The site on this Rieske domain-containing protein from Aeromonas poses a mixed chemical problem. Its strands and loops place a tryptophan and several aliphatic side chains among arginines and an aspartate, so a binder has to cover nonpolar surface while accommodating charged groups and polar backbone. The variants of a 72-residue minibinder are ranked here, each against the current lead. All structures and outcomes are computed: statements about binding express the predicted quality of the interface, without experimental support.

Target sequence: MSDIKEETLQSEPGAWHRVCELAALPEQAGRSAWLEGRVLALFRLGEHVYALDGVDPLAGVAVLGRGLVGDAGGEPVVASPLYKQRYALMDGRCLDDPALSVACWPVRLDGGEVWVQLG

Starting binder sequence: SEREEVEEDMKNELEKGTREQRKRTGGEAILDLEEVVKVVTKIMRRKNPKFFKNYSDEQIEDLANKVLADEQ

This is the structural model for those sequences.
Amino acid sequence: MSDIKEETLQSEPGAWHRVCELAALPEQAGRSAWLEGRVLALFRLGEHVYALDGVDPLAGVAVLGRGLVGDAGGEPVVASPLYKQRYALMDGRCLDDPALSVACWPVRLDGGEVWVQLG
Amino acid sequence: SEREEVEEDMKNELEKGTREQRKRTGGEAILDLEEVVKVVTKIMRRKNPKFFKNYSDEQIEDLANKVLADEQ
Repeated sequence: MSDIKEETLQSEPGAWHRVCELAALPEQAGRSAWLEGRVLALFRLGEHVYALDGVDPLAGVAVLGRGLVGDAGGEPVVASPLYKQRYALMDGRCLDDPALSVACWPVRLDGGEVWVQLG
Repeated sequence: SEREEVEEDMKNELEKGTREQRKRTGGEAILDLEEVVKVVTKIMRRKNPKFFKNYSDEQIEDLANKVLADEQ
């Protein structure tokens, strides 16, 4: 392993990072992404893309990007592939347990590209 | 401890695997994490056979997914 202090990440508070082409995200589904040493979960619903922490907080494992996209009373959600817990795509709160939440990251679509702001 | 050293080595192998996948996809951050985890599982078993003597592949994969969750 190289000296970990020598491998510089382009991670600063508020930095925008290119993730992928919008076309690479399937409609009504999630994908995992690796950005700046963390796993994210990206979900595309029409012209909206949501970015959440990729970690299922109940299990502590990086599987949320494989979750099932759904709807709860008109609100878009993702259900953990390991448990029934549902997380709102807009703010990361768990609908089934108020003690659980996942981080959300701002997303920008620019020229057919998906960008996420980490920090 | 040996466990902490193995987990750190696993983290390094997971990071290496994600970088290799990004190179193959022209720098896209989207990953097939299940593939990365399966590859790392084989590497970890080969590098640490005594430590993983009684682990199934599924158990090593579960550990890898926890390590990906960024220092639980």

In the starting design, which is the first lead, helix 1 rests on target Trp34, and the following loop makes backbone hydrogen bonds to the target's strands. Helix 2 forms a salt bridge with target Arg66, and helix 3 covers target Val55 and Val61. Residues below belong to the binder unless marked as the target's.

The first variant combines Glu34Asp with Gln72His, and computed binding stays about level. The shorter acid in helix 2 preserves the salt bridge to target Arg66. The terminal histidine reaches target Arg38, where glutamine had no stable partner, but the pair brings no net benefit and is not retained.

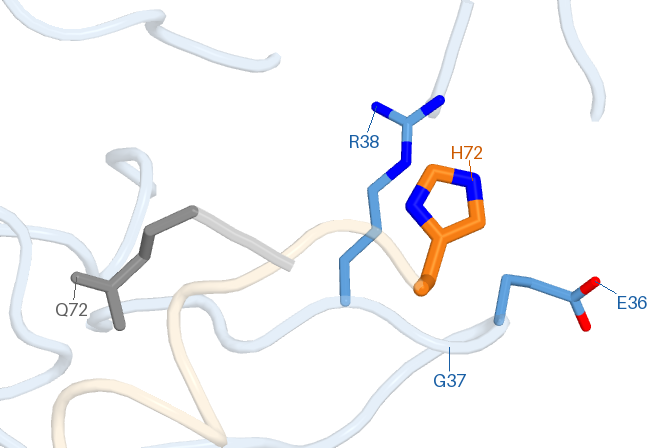
Gln72His near target Glu36, Gly37 and Arg38, with the old binder overlaid on the new pose, the old side chain gray, the new one orange and target residues blue. These views use one predicted model apiece and draw its polar contacts as dashes; the description keeps to bonds found in a majority of the models.

Asn65Phe, in helix 3, also leaves predicted binding essentially unchanged. The ring exchanges contact with target Val61 for target Val63 and Arg66, while the backbone hydrogen bond to target Ala62 persists. The starting design remains the current lead.

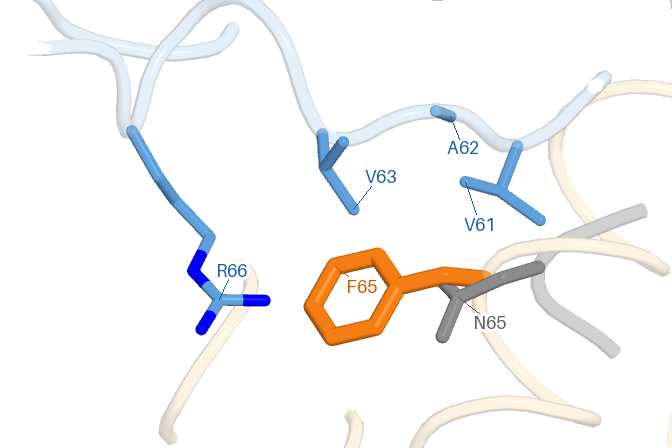
Asn65Phe with target Val61, Ala62, Val63 and Arg66.

Thr18Met, in helix 1, is predicted to strengthen binding greatly. Both side chains touch target Trp34, but the longer, flexible, nonpolar methionine probably fits the indole ring better. Elsewhere, Arg19 gains contact with the same tryptophan, and Gln72 with target Val39. This variant becomes the current lead.

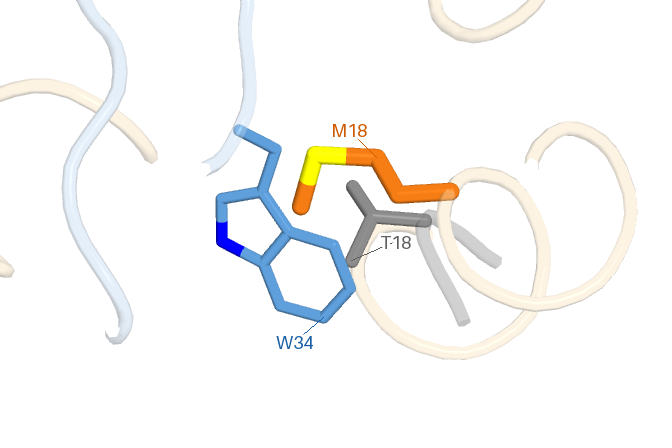
Thr18Met beside target Trp34.

With Met18Lys and Glu28Ile together, computed binding goes down sharply. Lysine still meets target Trp34 but brings a charge to it. In the loop, isoleucine gives up a salt bridge to target Arg18 and a hydrogen bond to the backbone of target Glu21, and neighboring Ala29 loses its backbone bond to target Val19. This variant alone cannot apportion the loss between the replacements.

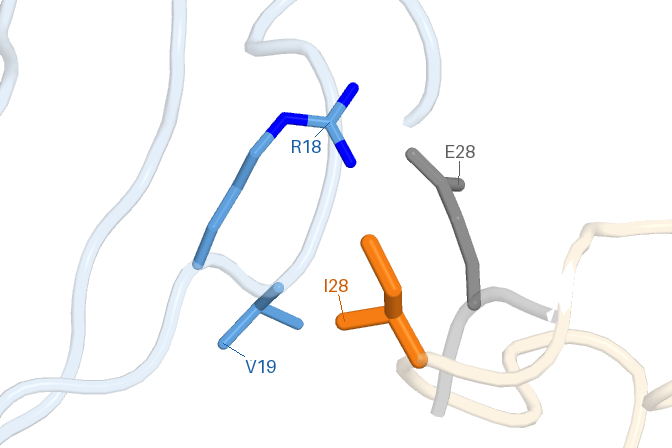
Glu28Ile near target Arg18 and Val19, with the old binder overlaid on the new pose.

Asp62Leu, in helix 3, makes computed binding go up. Aspartate only grazes target Val61, whereas leucine settles against it, and Lys66 ceases to do so. A hydrocarbon side chain plausibly suits this nonpolar loop better than a carboxylate does. Leu62 joins Met18 in the current lead.

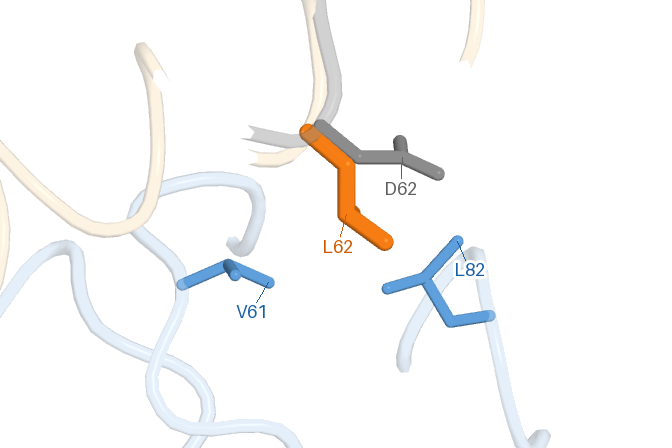
Asp62Leu with target Val61 and Leu82.

The loop replacement Ile30Tyr is predicted to weaken binding. Isoleucine sits among target Val19, Cys20, Leu25 and Arg31. Tyrosine leaves that patch and makes a backbone hydrogen bond to target Trp34, while Leu31 moves onto target Cys20 and Arg31 and helix 1 loses contacts. The ring may be too bulky for the original site.

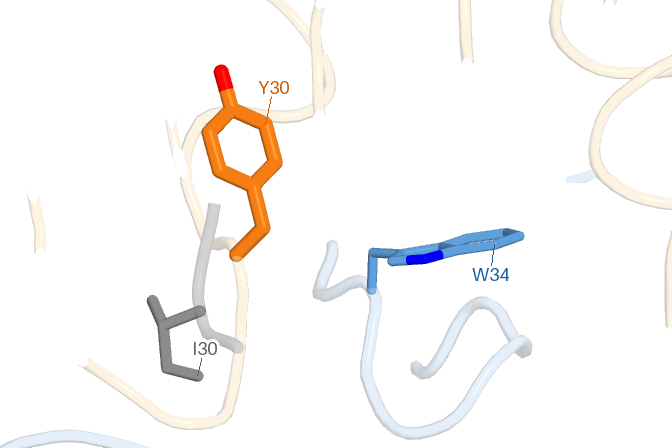
Ile30Tyr near target Trp34, with the old binder overlaid on the new pose.

Computed binding also goes down with Glu28Ile alone. Contact with target Cys20 survives, but the salt bridge to target Arg18 and the hydrogen bond to the backbone of target Glu21 disappear. These polar links apparently outweigh any repulsion between the two nearby glutamates.

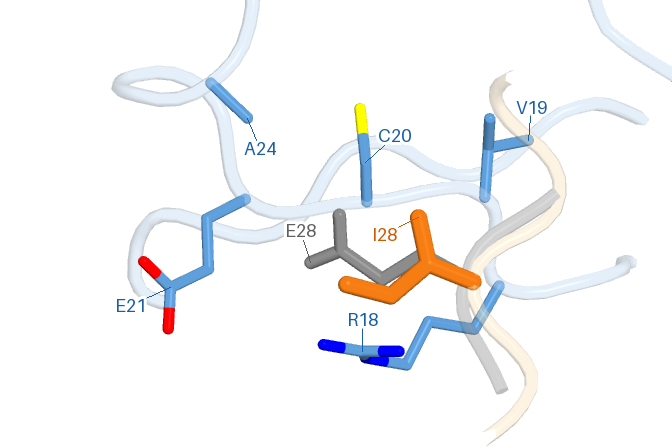
Glu28Ile with target Arg18, Val19, Cys20, Glu21 and Ala24.

Pairing Ala29His with Glu34Trp is predicted to weaken binding. Histidine keeps the backbone bonds to target Val19 and Trp34, touches target Leu35 and adds a hydrogen bond to the backbone of target Trp34. The new tryptophan lies against target Arg66 but cannot form the salt bridge. That loss is a plausible cause, although neither replacement is tested alone.

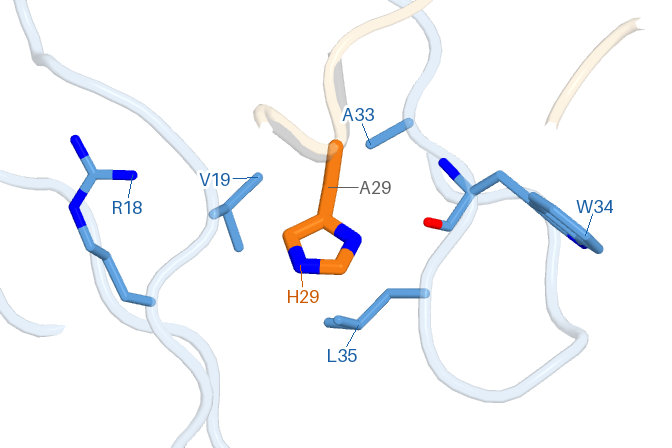
Ala29His with target Arg18, Val19, Ala33, Trp34 and Leu35.

When Arg22Val accompanies Gln72Tyr, computed binding goes down steeply. Valine cannot reproduce the arginine's hydrogen bond from helix 1 to the backbone of target Trp34. Tyrosine finds no lasting partner, whereas glutamine in the current lead touches target Arg38 and hydrogen-bonds to target Asp53 and the backbone of target Val39. Both replacements remove polar links, and either could be responsible.

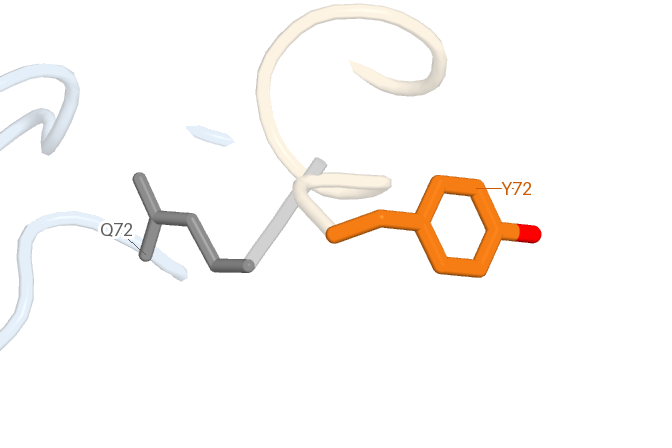
Gln72Tyr, with the old binder overlaid on the new pose and no target residue near enough to draw.

The variant carrying Arg19Tyr and Ile30Phe is predicted to weaken binding substantially. Position 19 loses contact with target Trp34, as do Glu15 and Arg22. Phenylalanine stays against target Val19 and Cys20 and extends to target Ala33 and Leu42. Accommodating the ring may disturb helix 1, but its effect cannot be separated from that of the tyrosine.

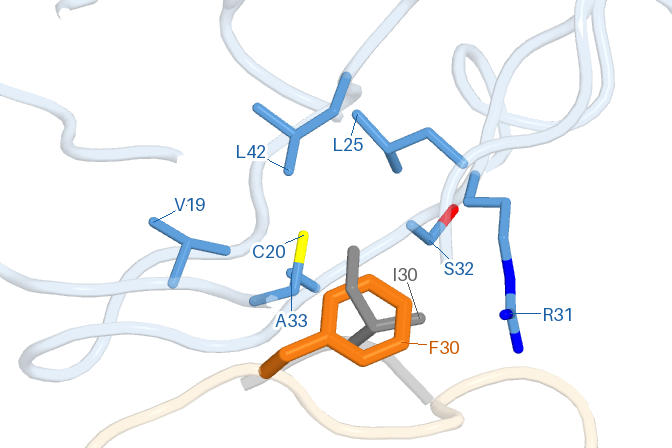
Ile30Phe among target residues including Val19, Cys20, Arg31, Ala33 and Leu42.

With Met18Lys alone, computed binding goes down. Lysine is similarly long and flexible and still reaches target Trp34, which suggests that reach is insufficient. The likely cost is partial burial of a charged amine.

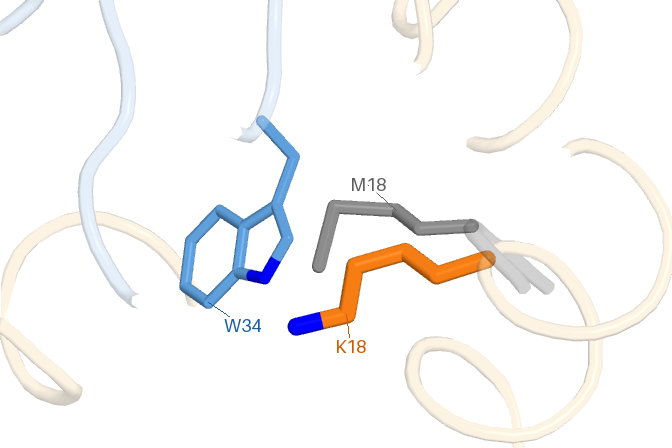
Met18Lys beside target Trp34.

Leu31His, in the loop, is predicted to weaken binding. The backbone bond to target Ser32 and the contact with target Trp34 remain, but contact with target Ala33 is lost, and Arg19 leaves the tryptophan. The polar imidazole seems a poorer cover for this surface than leucine.

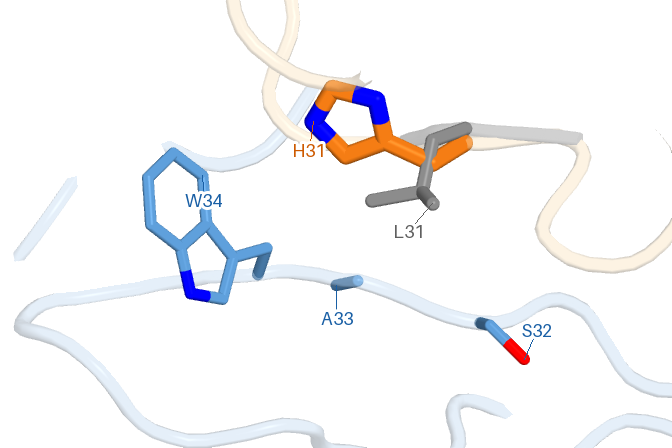
Leu31His with target Ser32, Ala33 and Trp34.

Leu31Glu sends computed binding far down. Glutamate keeps and loses the same partners as histidine, so contacts do not explain the larger drop. Stripping water from a carboxylate beside target Trp34 may account for it.

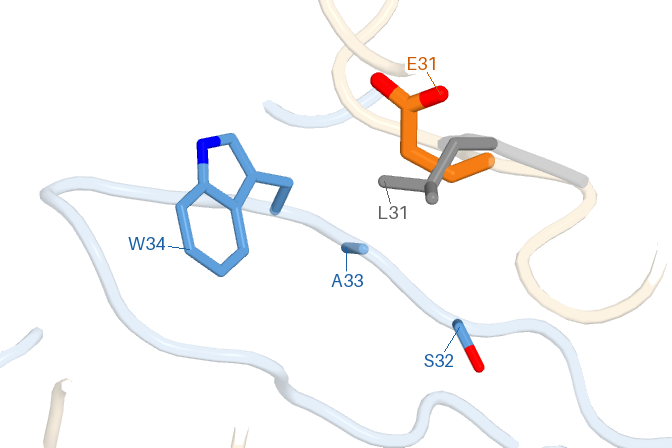
Leu31Glu with target Ser32, Ala33 and Trp34.

Met18Trp is predicted to weaken binding greatly. The new indole touches target Trp34, and Leu68 gains that contact too, but Arg19 and Arg22 lose their hold on it. Hydrophobicity alone appears insufficient at position 18, where a rigid, bulky ring probably fits less well than methionine.

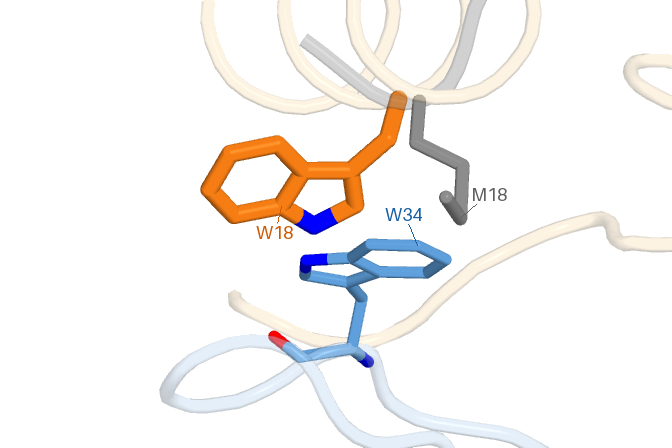
Met18Trp beside target Trp34.

With Ile30Val and Leu31Ile together, computed binding goes up. The pose shifts, and the loop changes partners. Val30 leaves target Val19 and Cys20 to lie against target Trp34 and bond to its backbone. Ile31 takes over the vacated patch, while Leu33 inherits the backbone bond to target Ser32 and the contacts with target Ala33 and Trp34. Glu15, Arg19 and Arg22 release the tryptophan, so their contacts are dispensable in this pose. Two β-branched residues may favor an extended backbone suited to strand pairing, though neither can be credited separately. Both enter the current lead.

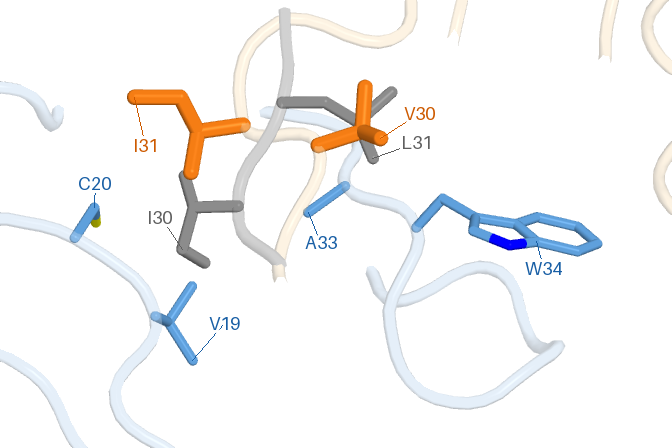
Ile30Val and Leu31Ile with target Val19, Cys20, Ala33 and Trp34, with the old binder overlaid on the new pose.

Leu68Lys, in helix 3, is predicted to weaken binding. Either residue touches target Trp34, so the difference presumably lies in placing a charge against the indole, as at position 18. Leu68 is retained.

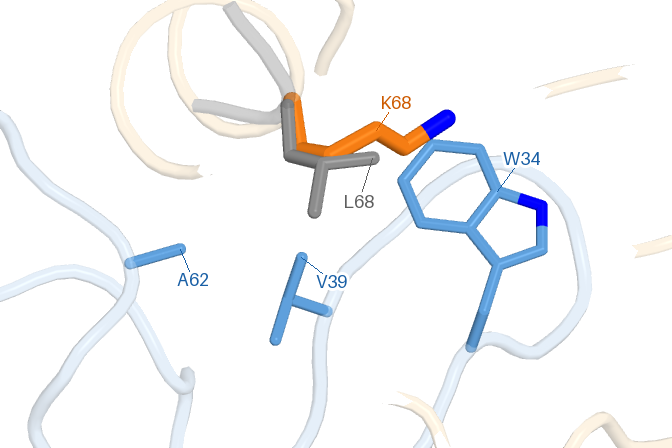
Leu68Lys with target Trp34, Val39 and Ala62.

The best design overall carries Thr18Met, Ile30Val, Leu31Ile and Asp62Leu. Its interface is modelled with confidence, and its predicted binding is far stronger than that of the start.

Final binder sequence: SEREEVEEDMKNELEKGMREQRKRTGGEAVIDLEEVVKVVTKIMRRKNPKFFKNYSDEQIELLANKVLADEQ

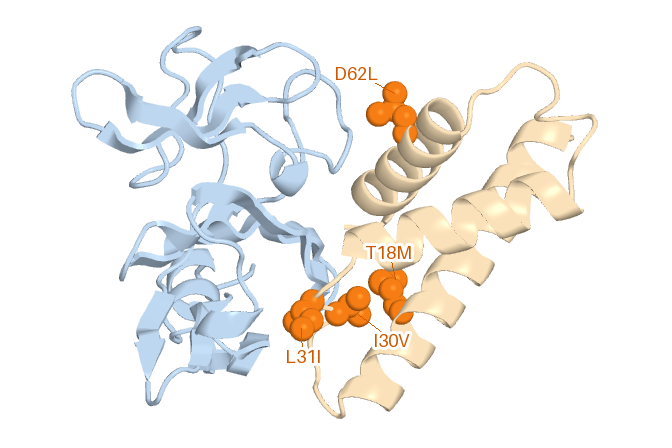
The final complex, with the target pale blue, the binder pale orange and side chains that differ from the start as orange spheres.

The predictions favor a binder that surrounds target Trp34 with nonpolar side chains of moderate size: Met18, Val30, Leu33 and Leu68. Val30 and Leu33 also pair with the target's backbone, while Ala29 and Ile31 cover the patch around target Val19. In helix 3, nonpolar Leu62 and Ala69 meet target Leu82, Val55 and Val61, and position 65 supplies a backbone bond to target Ala62. At the terminus, polar Gln72 hydrogen-bonds to target Val39 and Asp53.

The predictions disfavor lysine at positions 18 and 68, tryptophan at 18, histidine or glutamate at 31, and probably aromatic rings at 30. Variants that remove the salt bridges of Glu28 or Glu34 also fare worse in the earlier pose, although neither bridge features in the final interface. Overall, the models prefer compact nonpolar packing and backbone pairing at the center, with polar side chains at the rim.